# A nanobody against a phage terminase small subunit-related protein

A helical phenylalanine, its ring within reach of two nanobody loops, marks this site on a phage terminase small subunit-related protein from Bacillaceae. Acidic side chains and a glycine-containing loop lie nearby.

Target sequence, possibly a single domain: MDDTKELDIEDYKQLKTTDIAKNLDIAESTVRKYAQVLEKQGYQFRKDPTLGRIYTSFDELAVNELIKRCQNRIRYGG

Starting nanobody: QVQLQESGGGSVQAGGSLTLSCAASGYLIVLFSNGWFRQAPGKENEGVAAIRPFSGSTTYADSVKGRFTISRDNAKDTVYLRMNSLKPEDTAIYYCASRNYGSGGRASYKYWGQGTQVTVSS

This is the structural model for those sequences.
Amino acid sequence: MDDTKELDIEDYKQLKTTDIAKNLDIAESTVRKYAQVLEKQGYQFRKDPTLGRIYTSFDELAVNELIKRCQNRIRYGG
Amino acid sequence: QVQLQESGGGSVQAGGSLTLSCAASGYLIVLFSNGWFRQAPGKENEGVAAIRPFSGSTTYADSVKGRFTISRDNAKDTVYLRMNSLKPEDTAIYYCASRNYGSGGRASYKYWGQGTQVTVSS
């Protein structure tokens, strides 16, 4: 059983923080905040010693999913 | 803190059906590959089925293709294994497992449940 090929990070477009912020219509600081939340859940980002997190389009999907869940949780819990 | 808890195991006669559930907490299952593994007495742990993040693409071991179906409910953070046409050879402890993903990449399943016994009698 091989479930890794669709998810090979080499197949995903590299993005900057500004790209994700623009694509998701959020501030760059909000991208970084959600990245930290994802890391607390065991999600791992590629990191550069100088540049910090290196994002891909897969990571953008993960940030967007977290946004959806936070919005839904607020609506249900409110 | 990621936690996985299996349920739905039990005893069934050959040809029967069971559905296993895996309740996840501490992470969003849609972001990870989630799978089912099994270990029969005296045998190595083997992968049974997996479901990929987001797309929900599935893979199966050859021994279960056409009989087992993996699925997930992202709202409940629960993964399922529907097992039909069960055979005595399917007797094993079944484990739910999760592989965390991200641009940093992970190759192995890191999070495991405690297991649920499935026994198929002839």

All structures and binding effects here are model predictions, so experiments might show something different. Each candidate changes the binder and is compared with the parent, the best design so far. Numbering is sequential along each chain and follows no antibody scheme.

## CDR2 and the target's Phe58

Does the binder attach to the target better after Pro53Tyr?

Prediction: No, it attaches less well. In CDR2, Pro53 rests against the target's Leu7 and Phe58. With tyrosine, the binder cannot be placed reliably. Proline's compact, rigid ring may suit this hydrophobic spot better than a large aromatic group.

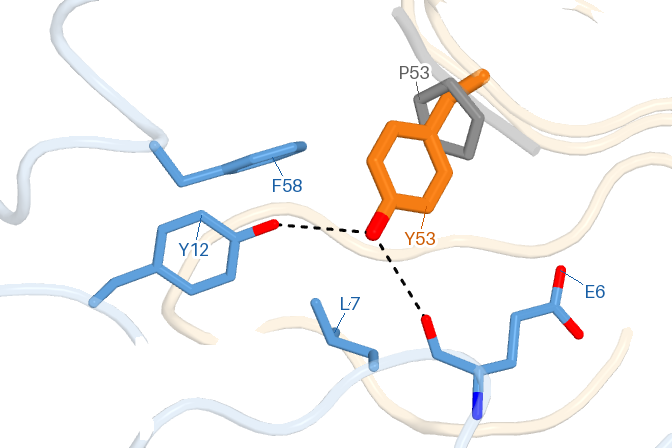
Pro53Tyr, with the old side chain gray, the new one orange, and target residues Glu6, Leu7, Tyr12 and Phe58 blue. Only one of the repeated predictions is pictured each time, with dashes for its possible hydrogen bonds; the text counts only contacts that most of the models share.

Does the Pro53Leu candidate bind more tightly than the parent?

Prediction: No, less tightly. Leucine could in principle offer the same nonpolar contacts, yet no dependable binding arrangement emerges. Hydrophobicity alone apparently cannot replace proline's shape.

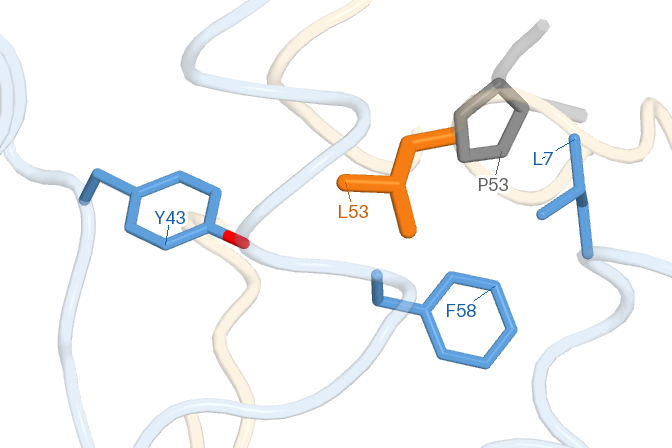
Pro53Leu beside the target's Leu7, Tyr43 and Phe58.

## The target's Gln41 region and Glu65 helix

Is the candidate with Val30Gly and Ser103Gly worse at binding than the parent?

Prediction: Yes, worse. Val30 in CDR1 touches the target's Glu65, while Ser103 in CDR3 hydrogen-bonds to its Asp59 and the backbone of its Gln44, Arg46 and Ile54. With both side chains removed, the binder's placement is uncertain, and neither change can be blamed alone.

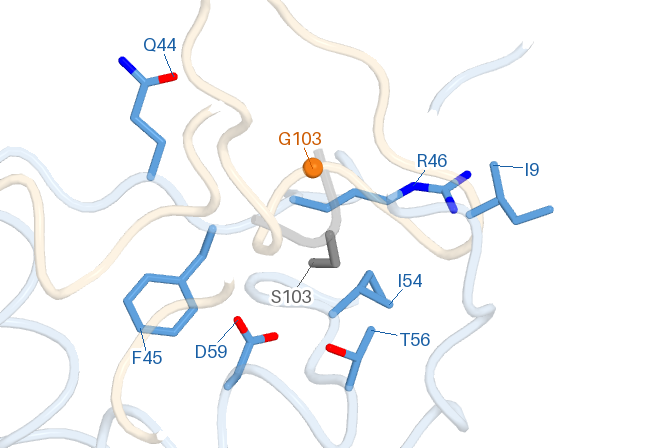
Ser103Gly among target residues including Gln44, Arg46, Ile54 and Asp59.

Is Tyr27Gly likely to make the binder stickier toward the target?

Prediction: Yes, likely much stickier. Tyr27 in CDR1 leans on the target's Gln41, which glycine only grazes. However, the binder's Gln1 and Val2 gain backbone-to-backbone hydrogen bonds with the target's Lys40 and Gln41, and binder Leu31 reaches target Tyr43. Removing the ring plausibly lets the two backbones approach. This change is carried forward.

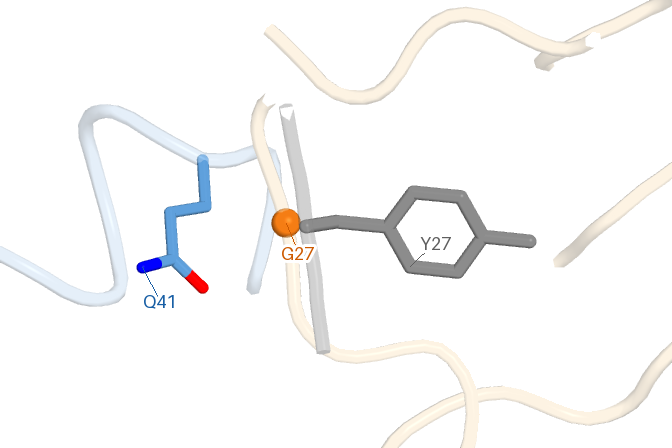
Tyr27Gly next to the target's Gln41.

With Phe54Tyr and Ser103Leu, does the binder attach better than before?

Prediction: No, far less well. Phe54 in CDR2 lies against the target's Phe58, Leu61 and Glu65, and binder Ser103 now touches target Thr56 and hydrogen-bonds to Asp59. The candidate has no reliable fit. A hydroxyl added at a largely nonpolar patch, one removed at a polar patch, or both could be responsible.

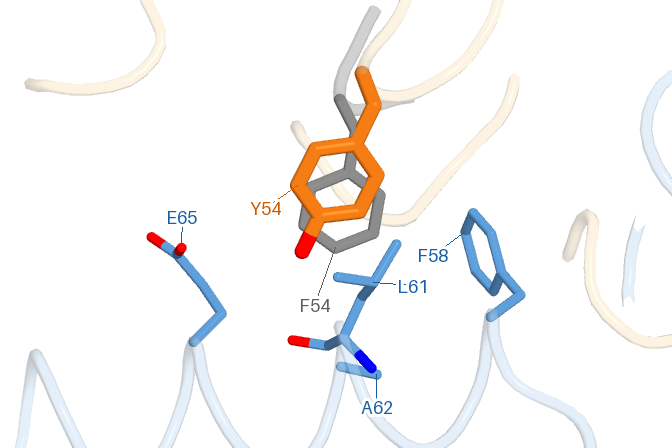
Phe54Tyr with the target's Phe58, Leu61, Ala62 and Glu65.

Does Val30Arg give tighter binding than the parent shows?

Prediction: No, much weaker. The binder's Val30 sits against the target's Glu65, so arginine might seem to offer a salt bridge, but no convincing complex forms. A nearby opposite charge may not make up for a long, flexible side chain replacing a compact one.

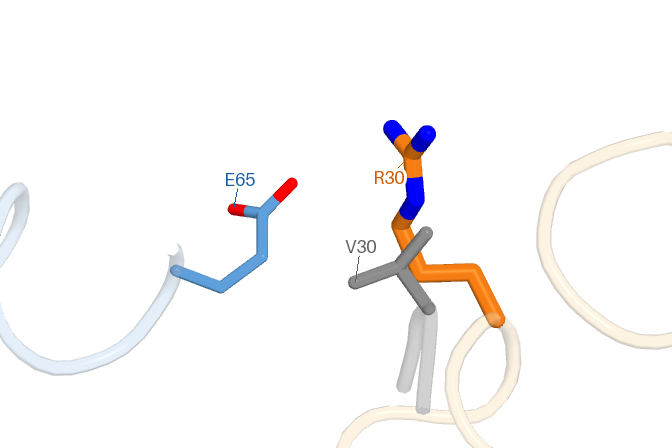
Val30Arg near the target's Glu65.

## CDR3 and CDR1 around the target's Gly42 loop

Does Tyr111His leave the binder worse at binding than the parent?

Prediction: Yes, far worse. Tyr111 in CDR3 covers the target's Gly42 and hydrogen-bonds to its backbone. Histidine keeps no lasting contact, probably because it lacks tyrosine's reach.

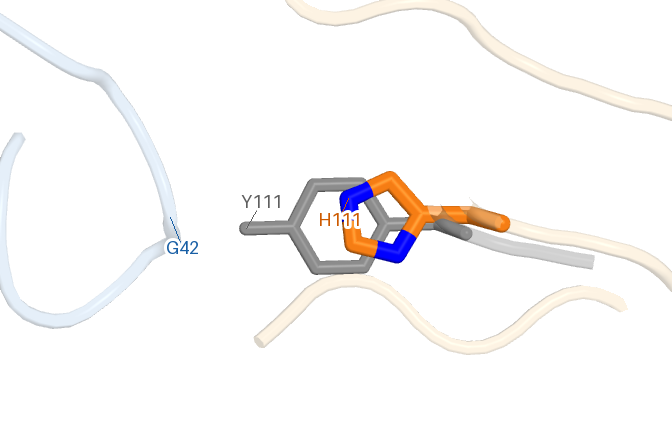
Tyr111His by the target's Gly42.

Are Leu28Trp and Gly104Leu together likely to make the binder stickier?

Prediction: No, likely much less sticky. In CDR1, tryptophan keeps Leu28's contacts with the target's Glu65, Leu66 and Arg69, but only touches Gln41 where there was a backbone hydrogen bond. In CDR3, Leu104 trades glycine's backbone bond with target Gln44 for packing against Gln44 and Arg46. The binder's Gln1 and Val2 lose their bonds too. Added bulk seems a poor exchange for these bonds, though each change's share is unknown.

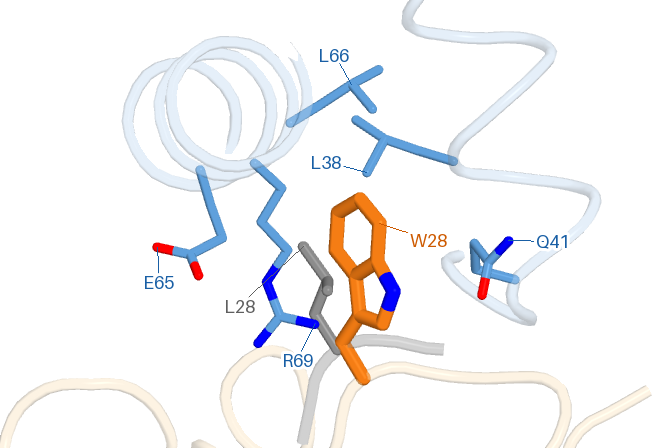
Leu28Trp amid the target's Leu38, Gln41, Glu65, Leu66 and Arg69.

After Tyr109Leu and Tyr111Thr, does the binder attach better?

Prediction: No, far less well. In the parent's CDR3, Tyr109 has no persistent target contact, while Tyr111 bonds to the target's Gly42. The candidate's position is unresolved. Losing Tyr111 could be enough, judging from Tyr111His, but Tyr109Leu may contribute.

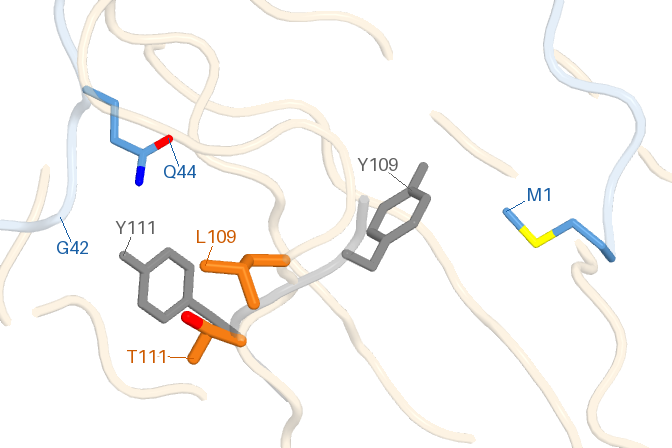
Tyr109Leu and Tyr111Thr, overlaid on the parent's pose, with the target's Met1, Gly42 and Gln44.

Does the Asn100His candidate hold the target more tightly than the parent does?

Prediction: No, much less tightly. Asn100 in CDR3 hydrogen-bonds to the backbone of the target's Gly42 and Gln44 and nestles against Tyr43 and Gln44. Histidine yields no trustworthy arrangement, perhaps because its ring cannot reproduce the small amide's bonding geometry.

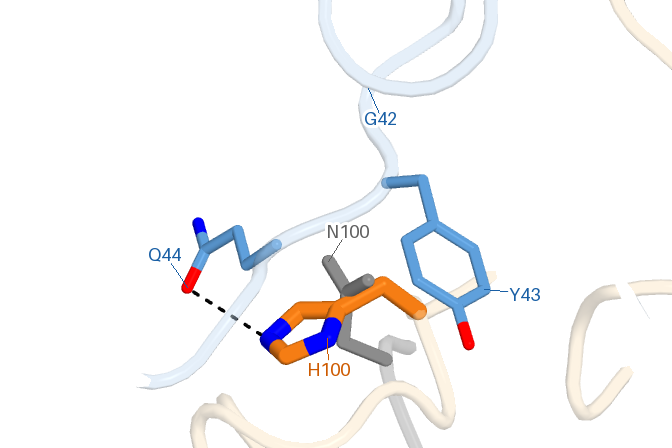
Asn100His at the target's Gly42, Tyr43 and Gln44.

## Loops facing the target's helices

Is the Pro53Gly candidate a worse binder than the parent?

Prediction: Yes, far worse. The binder's Pro53 touches the target's Phe58, whereas glycine makes no stable contact. With larger and smaller replacements both faring poorly, proline probably supplies a close fit as well as loop rigidity.

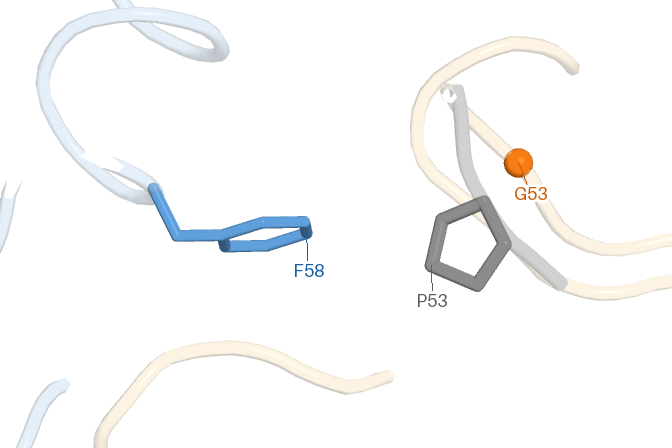
Pro53Gly opposite the target's Phe58.

Is Leu31Phe likely to make the binder stickier?

Prediction: No, likely much less sticky. Leu31 in CDR1 fits among the target's Tyr43, Ala62 and Glu65. With phenylalanine the binder finds no well-defined position, suggesting that the space is too tight for a ring.

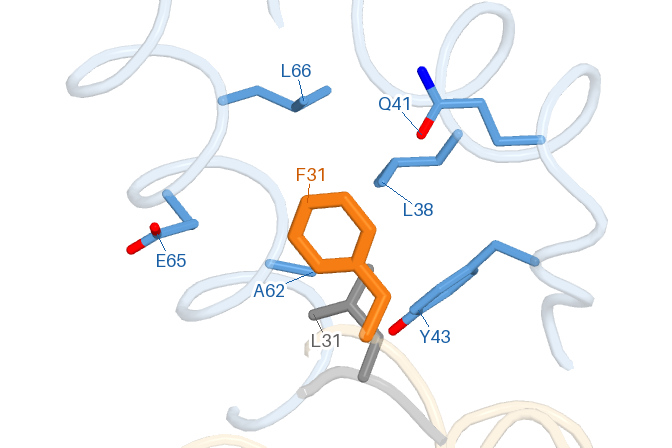
Leu31Phe among target residues including Tyr43, Ala62 and Glu65.

Does Leu28Pro help the binder attach better than before?

Prediction: No, it attaches far less well. Proline still touches the target's Glu65 and Arg69 but loses Leu66 and the backbone hydrogen bond to Gln41, possibly because it has no backbone NH to donate. Binder Phe32 also loses target Tyr43. A new backbone bond from binder Ser103 to target Asp59 does not compensate.

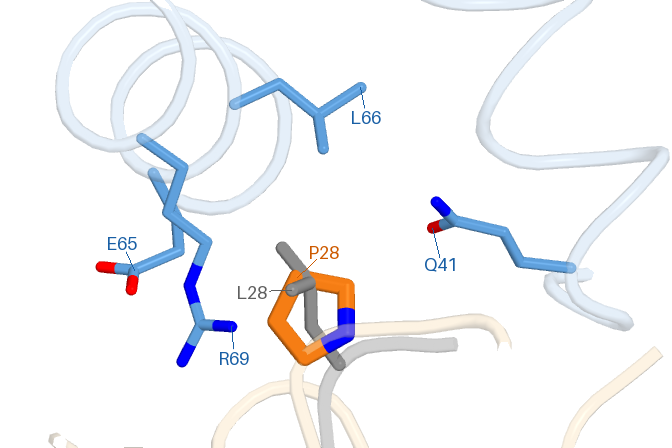
Leu28Pro with the target's Gln41, Glu65, Leu66 and Arg69.

Does the Gly102Lys candidate bind more tightly than the parent?

Prediction: Yes, more tightly. Gly102 in CDR3 only brushes the target's Phe58. Lysine finds no consistent partner in this model, and the binder shifts on the target. A positive charge may suit the acidic surroundings, but the contacts do not explain the gain. The change is kept.

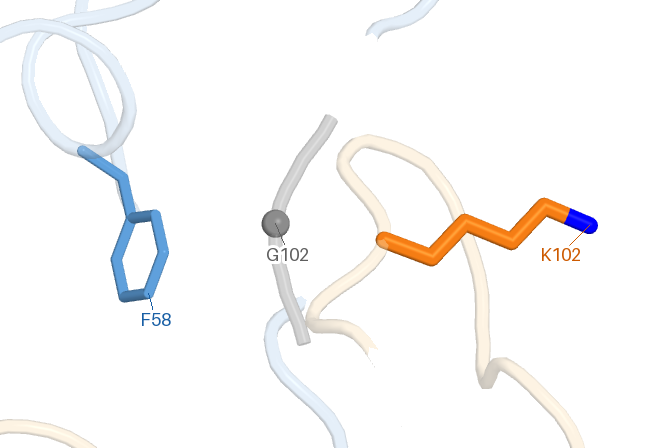
Gly102Lys near the target's Phe58.

Is the candidate with Gly26Gln and Leu31Val worse at binding than the parent?

Prediction: No, it is better. In CDR1, position 26 just grazes the target's Gln41 before and after. Valine keeps Leu31's contacts with the target's Tyr43 and Ala62 but gives up Glu65, while binder Phe54 gains contact with Ala62. A smaller residue may let the helix settle closer, although neither change is tested alone. Both are carried forward.

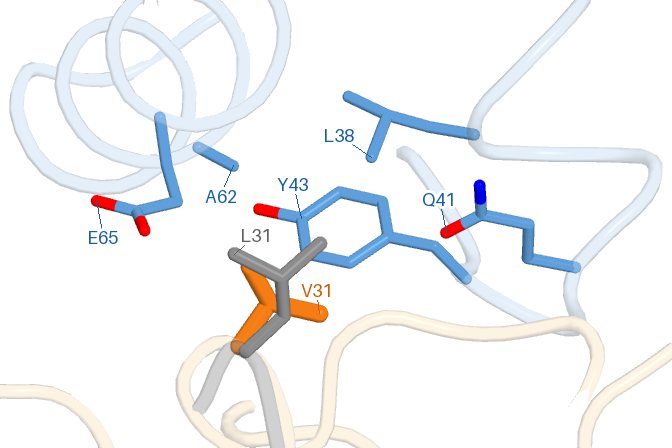
Leu31Val among the target's Leu38, Gln41, Tyr43, Ala62 and Glu65.

## The target's Gly42, Tyr43 and Gln44

Is Asn100Asp likely to make the binder stickier toward the target?

Prediction: No, likely less sticky. Aspartate retains the contacts with the target's Gln44 but loses the Gly42 hydrogen bond and Tyr43 packing, even as binder Lys102 gains a salt bridge with target Asp59. Unlike asparagine, a charged aspartate side chain cannot donate a hydrogen bond, which may explain the loss.

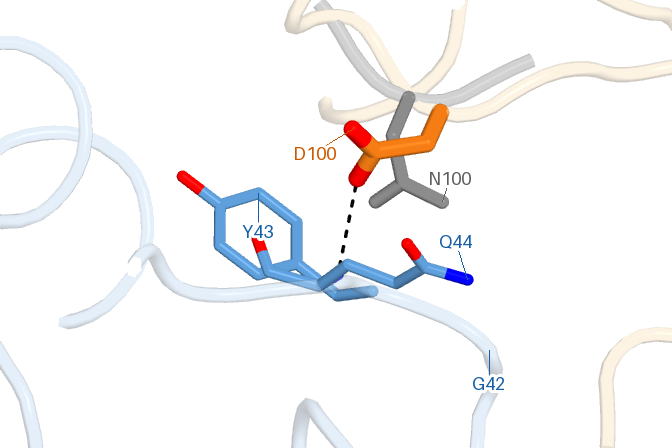
Asn100Asp beside the target's Gly42, Tyr43 and Gln44.

After Phe32His, does the binder attach better than before?

Prediction: No, far less well. Phe32 in CDR1 lies across the target's Gly42 and Tyr43, and the smaller, more polar histidine keeps only Tyr43. The binder's Leu28 and Tyr111 lose their hydrogen bonds to target Gln41 and Gly42, and binder Tyr101 leaves target Tyr12. The phenyl ring appears to steady contacts well beyond its own.

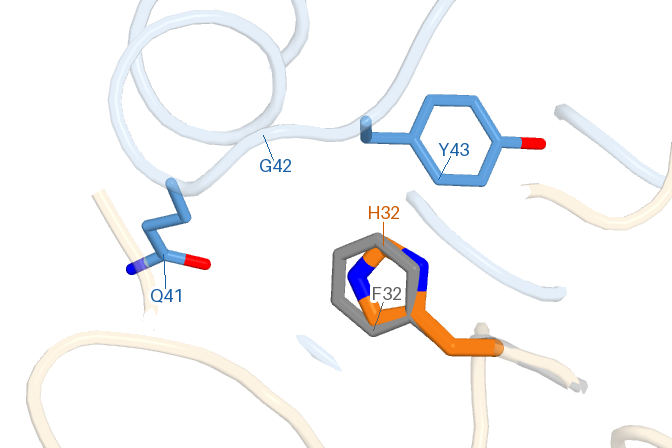
Phe32His with the target's Gln41, Gly42 and Tyr43.

Does the Asn100Leu candidate bind more tightly than the parent?

Prediction: No, much less tightly. Leucine is close to asparagine in size and still rests on the target's Tyr43 and Gln44, but both hydrogen bonds to the target backbone disappear. Filling the space seems insufficient here.

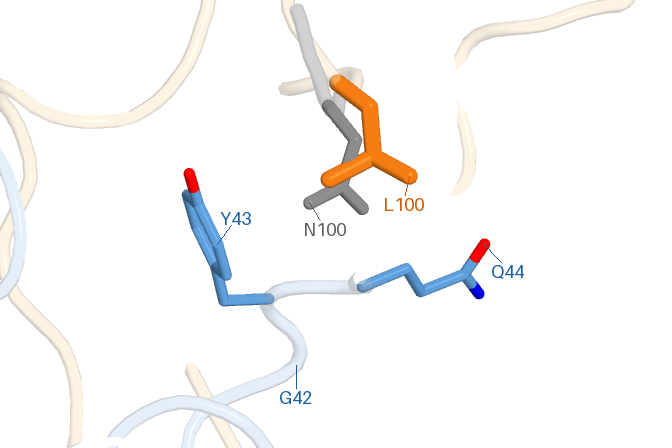
Asn100Leu against the target's Gly42, Tyr43 and Gln44.

Do Asn100Thr and Ser103Leu make the candidate worse at binding than the parent?

Prediction: Yes, worse. Threonine touches the target's Tyr43 and Gln44 and hydrogen-bonds to Gln44, but lacks asparagine's two bonds to the backbone. Binder Ser103 by now only skims target Leu7 and Gln44, and leucine there holds no contact. The lost bonds are a plausible cause, but the two changes cannot be separated.

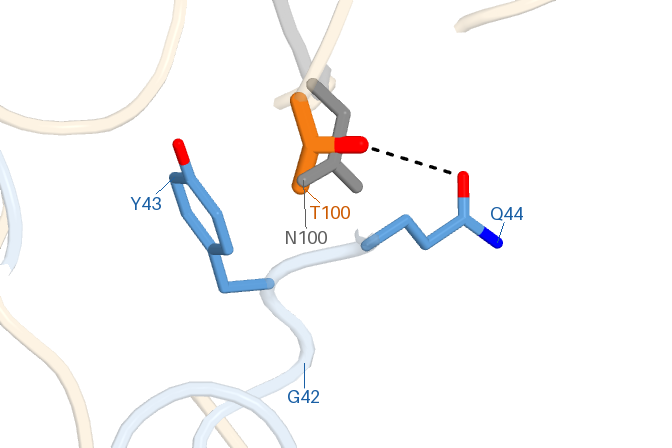
Asn100Thr alongside the target's Gly42, Tyr43 and Gln44.

## The whole interface

The best design combines Gly26Gln, Tyr27Gly, Leu31Val and Gly102Lys. It is predicted to bind far better than the starting nanobody, and its interface is modelled with confidence.

Final sequence: QVQLQESGGGSVQAGGSLTLSCAASQGLIVVFSNGWFRQAPGKENEGVAAIRPFSGSTTYADSVKGRFTISRDNAKDTVYLRMNSLKPEDTAIYYCASRNYKSGGRASYKYWGQGTQVTVSS

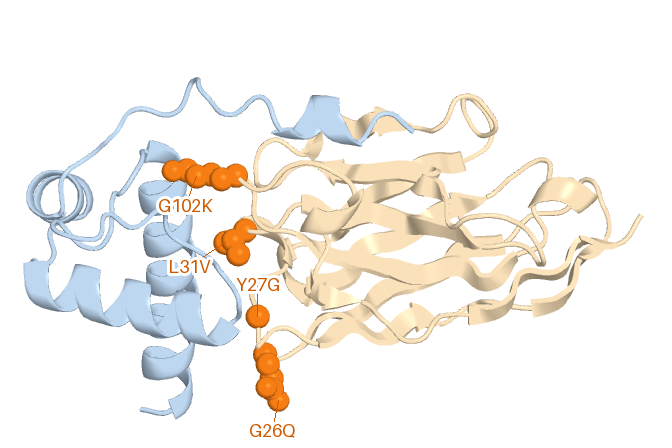
The final complex, with the target pale blue, the binder pale orange, and side chains that differ from the start as orange spheres.

The predictions favor a binder that hydrogen-bonds to the target's backbone from Lys40 to Gln44. The binder's Gln1 and Val2 do this through their own backbone, helped by glycine at position 27. Position 100 does best with asparagine's amide, 111 with tyrosine's reach, and 32 with a phenyl ring over the same target loop.

Against the target's helix from Phe58 to Arg69, the predictions favor closely fitted nonpolar side chains: the binder's Leu28, Val30, Pro53 and a compact aliphatic residue at 31. The binder's Phe54 and Tyr101 also pack broadly, and its Asp77 and Arg99 form salt bridges with target Arg69 and Glu6, though none of these is changed on its own.

The models argue against extra bulk at binder positions 30 and 31, replacing Pro53, and giving up hydrogen bonds to the target's backbone for more packing or a new salt bridge.